The target was the HicB-like antitoxin of toxin-antitoxin system domain-containing protein from Methanomicrobia.

Target sequence: MSNLFISVDYCNSRYQRPIIFTALIREEAEGGYSIMSPELGVVSQGETIGEAKENIVEVVELYLESARDIGILEEVLADAGVDLKTVSDSIVLSEYVTTPLQASMA

Starting nanobody, numbered sequentially: DVQLQASGGGSVQAGGSLRLSCVASQNIAHMPVMGWYRQVPGSQRERVALILRGYTSYAGSVEGRFTISRDNAKNSIYLQMNNLKPEDSAVYYCRALYPKVYWGQGTQVTVSS

Here is the predicted structure of the unmutated complex.
């Protein structure tokens, strides 16, 4: 049985402001956990939920560092819903609300 | 764990070409960025080329001569190195970010005058 957990995680960005992002966690049928950031489109995994969280934080930090080095950091953050011109203590990529919805498989 | 196997290094005369390959043990389609780095003895490892979202970036010393590319079907990235110079001599490493940071073993490139 696959379980989905939703977590708000932090990243110590070399950008000097903490980045708050969403992590979607899924238990894999063969064991372990997959984890992804829907705002950034990055994925990771771990043997435990804690390890998966630690791993995706590392991936996010280096992904954003690489985007800065390439010169597309503003584009990457804008795609994630962030406007760097709006100053705050934290960069919050997006706000997700869960809502139950129904569709038919006719 | 991800294994990264770099190959394609060797000895070449200045002006020559080499193509490095880095093969991953897992599907690279989920890797947000991959890259090539190099290290000469007595120096820090330096960035040579990055590929992210189809964007590429190069160190100034190799721009116009090196091309990074990615083939998800072969779980590989490549570095085409043209017009090689003696100062390009180094051990070249590939790097990937899934599920965390991994480095390849390195492949030696030696360019003689």
């Amino acid at each position: 049985m696959s379980n989905l957990f939703i977590s708000v995680d932090y990243c110590n960005s070399r950008y000097q402001r903490p980045i708050i992002f969403t992590a979607l966690i899924r238990e894999e049928a063969e064991g372990g956990y997959s984890i992804m950031s829907p705002e950034l489109g990055v994925v990771s995994q771990g043997e435990t939920i804690g390890e998966a969280k630690e791993n995706i934080v590392e991936v996010v930090e280096l992904y954003l560092e690489s985007a800065r080095d390439i010169g597309i950091l503003e584009e990457v953050l804008a795609d994630a819903g962030v406007d760097l011109k709006t100053v705050s203590d934290s960069i919050v990529l997006s706000e997700y609300v869960t809502t139950p919805l129904q569709a038919s498989m006719a | 764990d991800v294994q990264l196997q770099a190959s394609g290094g060797g000895s070449v005369q200045a002006g020559g070409s080499l193509r490095l390959s880095c093969v991953a043990s897992q599907n690279i389609a989920h890797m947000p960025v991959m890259g090539w780095y190099r290290q000469v003895p007595g120096s820090q490892r330096e960035r040579v080329a990055l590929i992210l979202r189809g964007y590429t970036s190069y160190a100034g010393s190799v721009e116009g001569r090196f091309t990074i590319s990615r083939d998800n079907a072969k779980n590989s990235i490549y570095l085409q190195m043209n017009n090689l110079k003696p100062e390009d001599s180094a051990v070249y490493y590939c790097r990937a970010l899934y599920p965390k940071v991994y480095w390849g073993q390195g492949t030696q490139v030696t360019v003689s005058s």

All structures and binding outcomes described here were predicted computationally, not measured.

## Mutant 1: Tyr55Asp

With Tyr55Asp in CDR2, predicted binding stayed about level with that of the starting nanobody, which remained the working design. Tyr55 had packed against target Ile72 and hydrogen-bonded to target Glu75. Aspartate instead put like charges close together, and binder Arg53 lost its hydrogen bond to target Tyr63. These changes did not explain the tolerance.

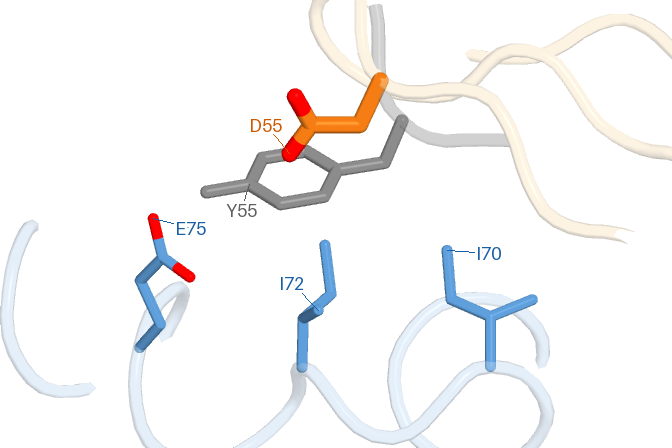
Tyr55Asp near Ile70, Ile72 and Glu75, with the old side chain gray, the new one orange and target residues blue. In every panel, a dashed line is a polar contact in that particular model; the text follows the consensus of the predictions, so the two can differ.

## Mutant 2: Pro32Tyr and Ser57Phe

Pro32Tyr in CDR1 with Ser57Phe in CDR2 was predicted to make the binder neither tighter nor looser, and neither was kept. Proline had rested on target Tyr63 and serine on target Ile70. The mutant had no reliable pose, so the fit of the new rings was uncertain.

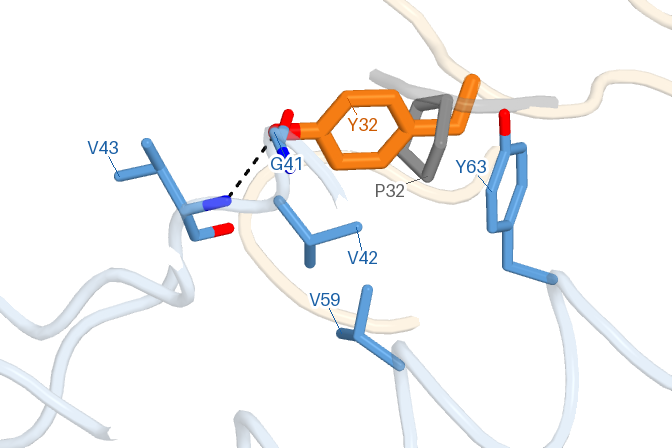
Pro32Tyr beside target Val42, Val59 and Tyr63.

## Mutant 3: Pro32Ile and Leu50Gly

For Pro32Ile with Leu50Gly, the verdict was a predicted loss. Glycine removed a CDR2 side chain that had touched target Ser66 and Ile70, while isoleucine replaced the rigid ring against target Tyr63. Either could have mattered, and no trustworthy pose emerged.

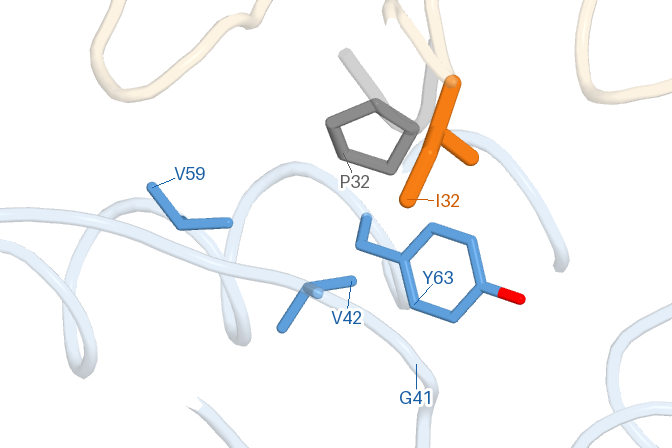
Pro32Ile beside target Val42, Val59 and Tyr63.

## Mutant 4: Leu97Ile and Val101Ile

Making Leu97Ile and Val101Ile in CDR3 left predicted binding about the same, and both were set aside. Ile97 extended leucine's contact with target Leu62 to Val59 and Tyr63, while Ile101, like valine, lay against target Glu58 and Leu62. Binder Arg95 lost its hydrogen bond to target Ser66.

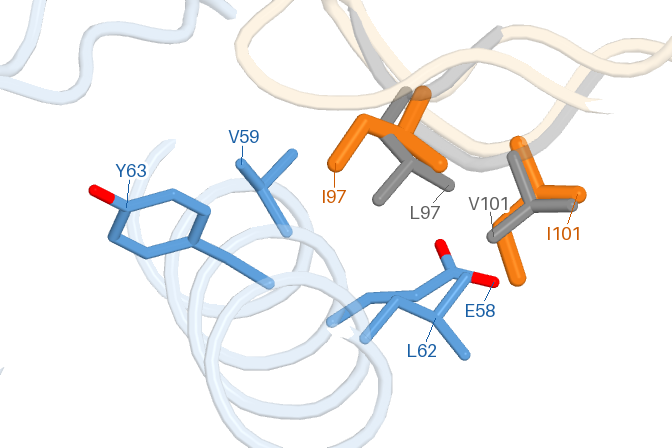
Leu97Ile and Val101Ile against target Glu58, Val59, Leu62 and Tyr63.

## Mutant 5: Val101Pro

Val101Pro was predicted to tighten binding, and the mutant became the working design. Proline kept valine's contacts with target Glu58 and Leu62 and added Val59, which binder Leu97 now also reached. Its ring may have settled CDR3 against this helix, although binder Val33 and Arg95 lost their contacts with target Ser66.

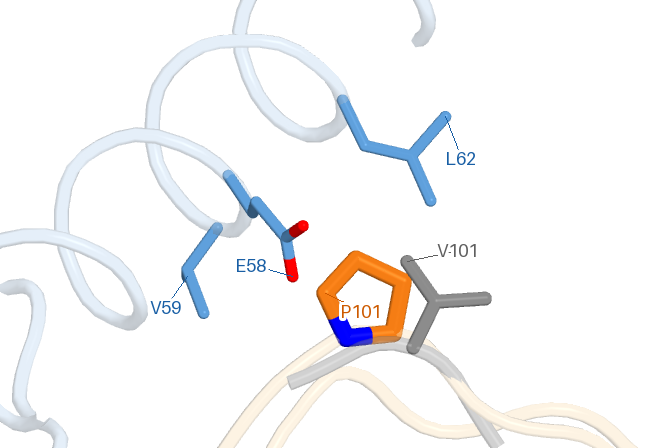
Val101Pro against target Glu58, Val59 and Leu62.

## Mutant 6: Leu52Phe and Pro101Ile

Leu52Phe in CDR2 with Pro101Ile brought a large predicted loss. Leu52 had nestled among target Tyr63, Ser66, Ala67 and Ile70, and Pro101 against target Glu58, Val59 and Leu62. Both sites changed at once and no dependable pose resulted, so neither mutation could be singled out.

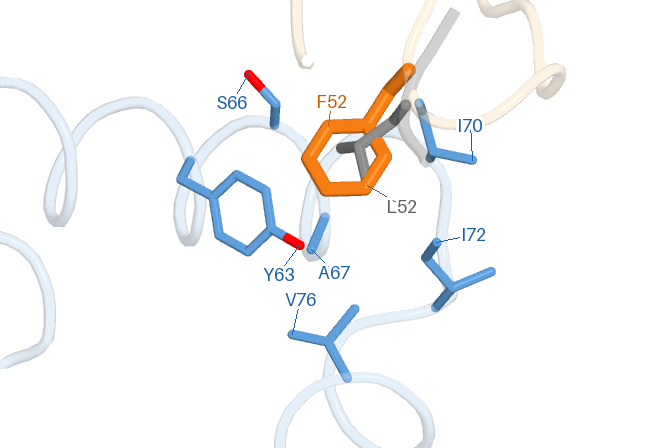
Leu52Phe among target Tyr63, Ala67, Ile70 and Val76.

## Mutant 7: Tyr55Trp and Pro99Ile

With Tyr55Trp and Pro99Ile, binding was expected to improve greatly, and both were carried forward. Tryptophan retained tyrosine's packing on target Ile72 but not its hydrogen bond to Glu75. In CDR3, isoleucine kept proline's backbone hydrogen bond to target Ser44 and spread its packing from Gln45 to Val43 and Ser44.

Binder Arg53 lost its salt bridge to target Asp79, and binder Tyr98 its hydrogen bond to target Gln45. Broader nonpolar contact may have outweighed these losses, though the credit belonged to the pair.

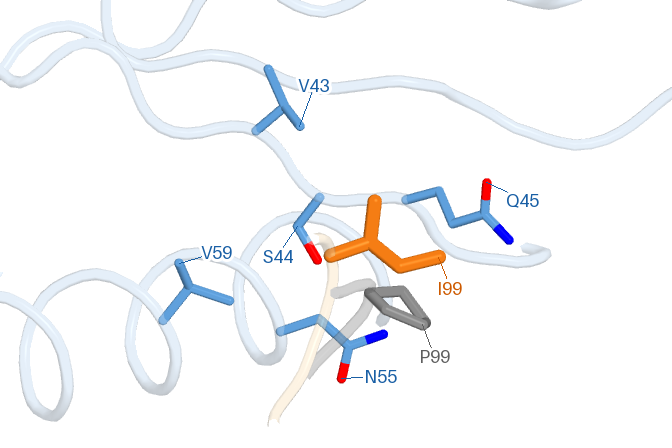
Pro99Ile along target Val43, Ser44 and Gln45.

## Mutant 8: Ile99Met

Ile99Met left the computed affinity much as it was, and isoleucine stayed. Methionine reproduced the packing on target Val43, Ser44 and Gln45 and the backbone hydrogen bond, suggesting that this strand did not require a branched side chain.

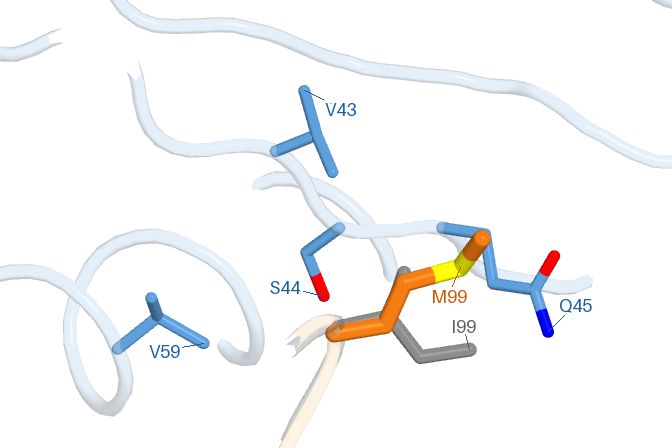
Ile99Met along target Val43, Ser44 and Gln45.

## Mutant 9: Pro32Phe and Arg53Tyr

The verdict on Pro32Phe with Arg53Tyr was a large predicted loss. Both original residues had packed on target Tyr63, and Arg53 had hydrogen-bonded to it and to the backbone of target Leu40 and Gly41. Tyrosine could hardly replace arginine's multiple donors, but without a credible pose this remained an inference.

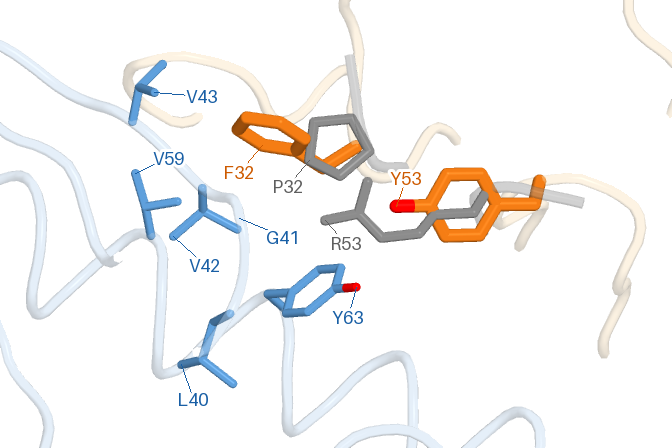
Pro32Phe and Arg53Tyr near target Leu40, Gly41 and Tyr63.

## Mutant 10: Leu52Lys and Arg95Lys

Introducing Leu52Lys and Arg95Lys was expected to compromise binding severely, and the complex could not be modelled reliably. Arg95 in CDR3 had only grazed target Leu62 and Ser66, whereas Leu52 had lain against target Tyr63, Ala67 and Ile70. A charge in that nonpolar patch was the more plausible cause.

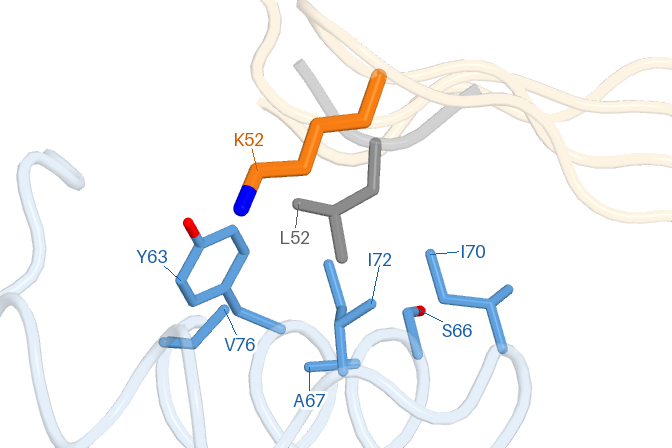
Leu52Lys, overlaid on the earlier pose, among target Tyr63, Ala67 and Ile70.

## Mutant 11: Leu52Gly and Arg95Asp

Leu52Gly with Arg95Asp was predicted to make a far looser binder, with no settled pose. Glycine left nothing to cover target Tyr63, Ala67 and Ile70, while aspartate reversed a charge near target Leu62 and Ser66. The missing packing offered a reasonable explanation, though it was not isolated.

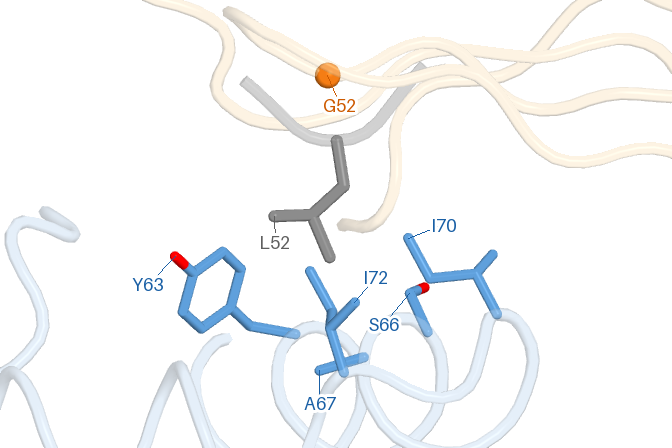
Leu52Gly, overlaid on the earlier pose, among target Tyr63, Ala67 and Ile70.

## Mutant 12: Thr56Ile and Ile99Thr

Thr56Ile in CDR2 with Ile99Thr gave a predicted gain, and both entered the working design. Position 56 made no lasting target contact before or after. Thr99 kept the backbone hydrogen bond to target Ser44 and the packing on Ser44 and Gln45, but no longer reached Val43. Its hydroxyl might have suited these polar neighbors, yet the contacts did not account for the gain.

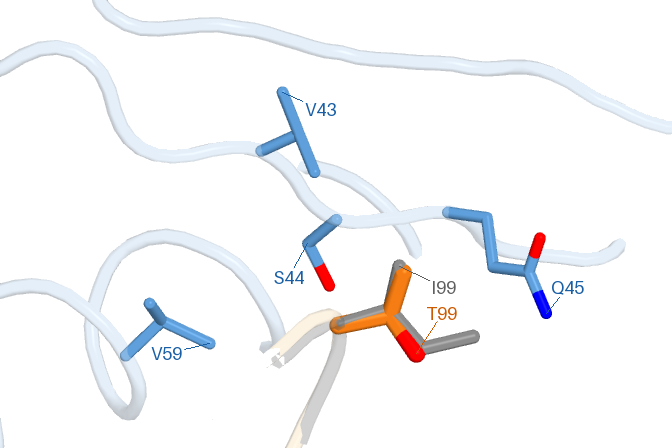
Ile99Thr along target Val43, Ser44 and Gln45.

## Mutant 13: Ser57Trp and Arg95Ser

With Ser57Trp and Arg95Ser, binding was expected to hold steady, and neither was retained. Tryptophan met target Ile70 as serine had, and Ser95 gave up arginine's marginal contacts. Framework Arg47 gained a salt bridge to target Asp69, while binder Val33 and Leu50 lost packing. Arg95 appeared dispensable here.

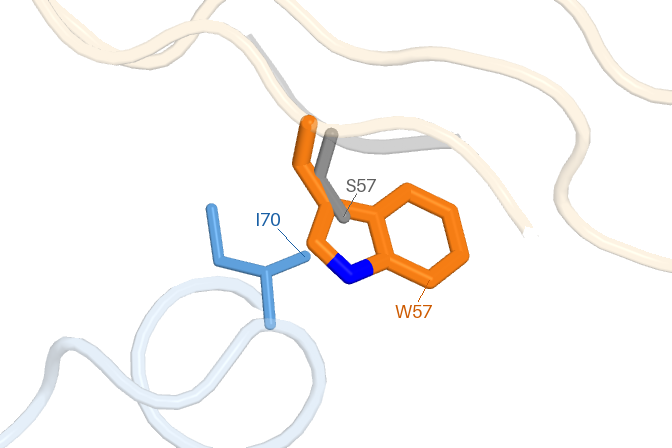
Ser57Trp against target Ile70.

## Mutant 14: Leu52Thr and Thr99His

Leu52Thr with Thr99His greatly loosened the modelled binding. Threonine was smaller and more polar than the leucine spanning target Tyr63, Ala67, Ile70 and Ile72, and histidine brought a ring to the position beside target Ser44 and Gln45. No convincing pose showed which mattered more.

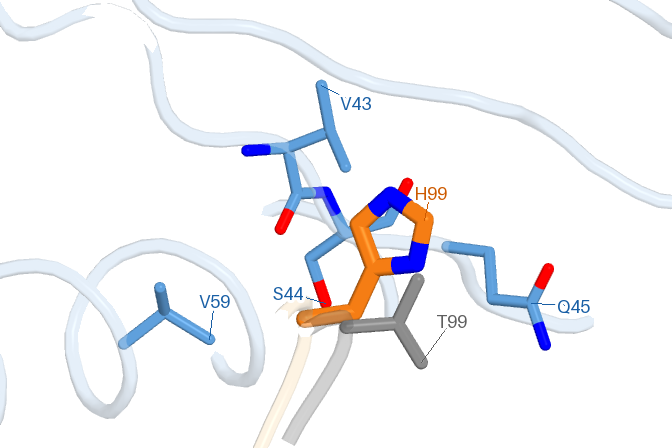
Thr99His, overlaid on the earlier pose, beside target Val43, Ser44 and Gln45.

## Mutant 15: Pro32Leu

For Pro32Leu, the verdict was a predicted loss. Leucine kept proline's contact with target Tyr63 and added Val42, but binder Val33 lost its packing on target Tyr63 and Ser66, and binder Arg53 its hydrogen bond to target Gly41. The compact proline may have left its neighbors better placed.

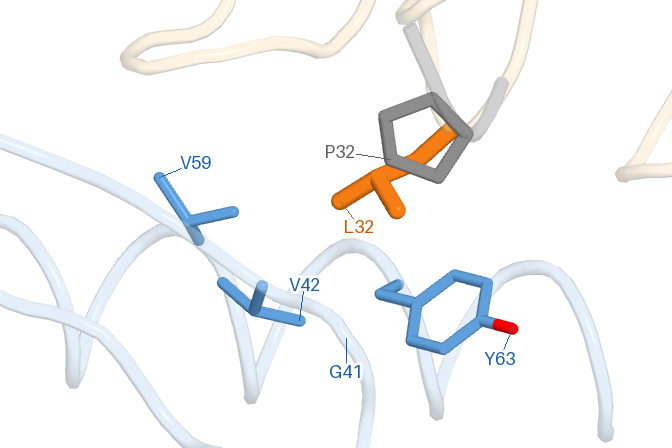
Pro32Leu between target Val42 and Tyr63.

## Mutant 16: Leu52Phe and Pro101Asp

With Leu52Phe and Pro101Asp, binding was predicted to improve, and both were carried forward. Phenylalanine preserved all of leucine's contacts and reached target Val76, while aspartate touched target Leu62 as proline had. Binder Arg95 regained its hydrogen bond to target Ser66.

The ring plausibly filled the nonpolar patch more fully. However, Leu52Phe had fared badly alongside Pro101Ile in an earlier background, so its effect could not be separated from its context.

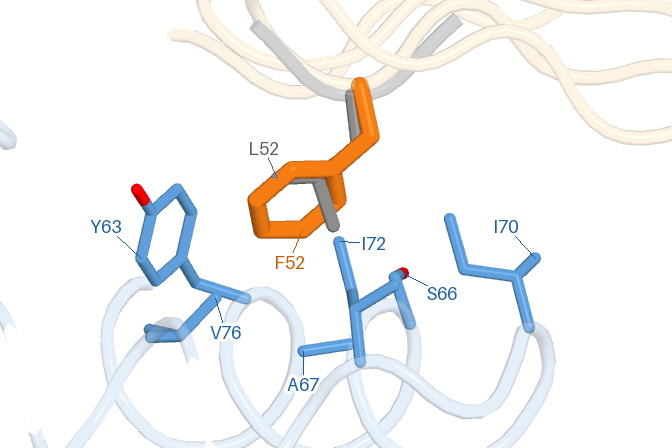
Leu52Phe among target Tyr63, Ala67, Ile70, Ile72 and Val76.

## Mutant 17: Phe52Arg and Tyr98Leu

Phe52Arg with Tyr98Leu was expected to produce a much looser binder, whose pose was uncertain. Arginine introduced charge where phenylalanine had met target Ala67, Ile70, Ile72 and Val76, and leucine replaced the CDR3 ring resting on target Val43. The result echoed the lysine mutant, although Tyr98Leu may have contributed.

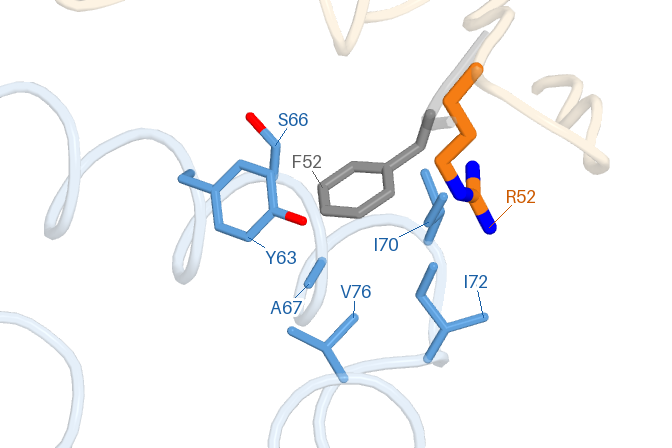
Phe52Arg, overlaid on the earlier pose, among target Tyr63, Ile70, Ile72 and Val76.

## Mutant 18: Phe52Tyr and Leu97Val

Phe52Tyr with Leu97Val registered a predicted loss. Tyrosine kept phenylalanine's packing and added a hydrogen bond to the backbone of target Tyr63. The shorter Val97 held target Leu62 but lost Tyr63, and binder Arg95 no longer bonded to target Ser66. The new bond perhaps failed to repay the lost contacts or the burial of a hydroxyl.

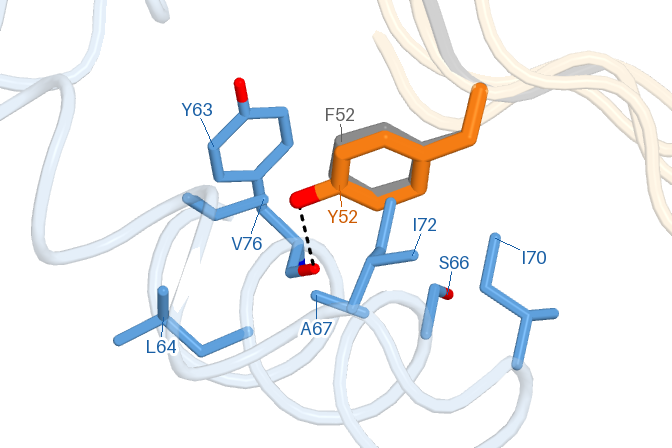
Phe52Tyr among target Tyr63, Ala67, Ile70, Ile72 and Val76.

## Mutant 19: Arg53Ile and Tyr98Trp

With Arg53Ile and Tyr98Trp, binding was expected to suffer heavily. Isoleucine could not supply arginine's side-chain hydrogen bonds to target Leu40, Gly41 and Tyr63, and tryptophan enlarged the ring at target Val43. Without a reliable pose, the cause stayed unresolved.

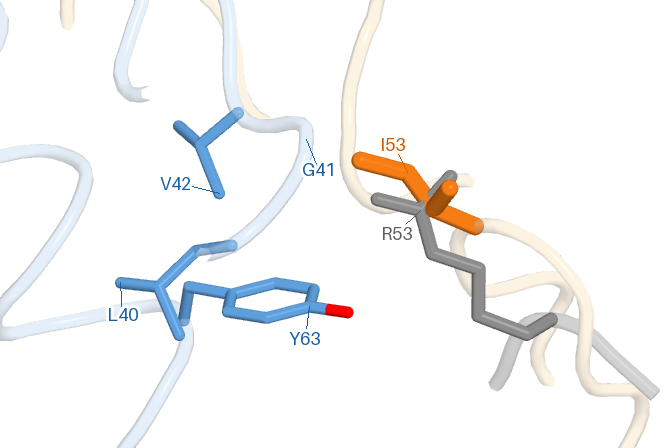
Arg53Ile near target Leu40, Gly41 and Tyr63.

## The final design

Mutant 16 was the best overall, with a confidently modelled interface and far better predicted binding than the start. It carried Leu52Phe, Tyr55Trp, Thr56Ile, Pro99Thr and Val101Asp.

Final sequence: DVQLQASGGGSVQAGGSLRLSCVASQNIAHMPVMGWYRQVPGSQRERVALIFRGWISYAGSVEGRFTISRDNAKNSIYLQMNNLKPEDSAVYYCRALYTKDYWGQGTQVTVSS

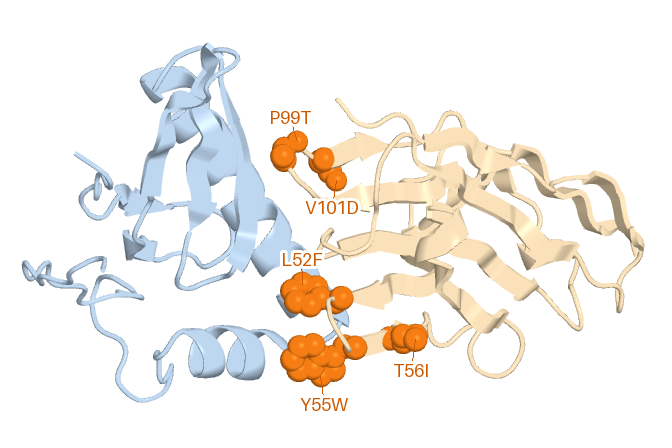
The final complex, with the target pale blue, the binder pale orange and side chains differing from the start as orange spheres.

The predictions favored a large nonpolar side chain at binder position 52, filling the patch of target Tyr63, Ala67, Ile70, Ile72 and Val76, with Trp55 alongside on target Ile72. Around target Tyr63, they favored the compact Pro32, the hydrogen-bond donors of Arg53 and the reach of Leu97.

Along the target strand, they favored Tyr98 on Val43 and a backbone hydrogen bond from position 99 to Ser44, which threonine, isoleucine and methionine all maintained. Binder positions 55, 57 and 95 appeared more permissive, and position 101 met target Leu62 with either nonpolar or acidic side chains.

The predictions disfavored enlarging Pro32, placing small, polar or charged residues at position 52, and replacing Arg53 or Tyr98. Apart from Pro32Leu, these cautions rested on paired mutations and remained inferences.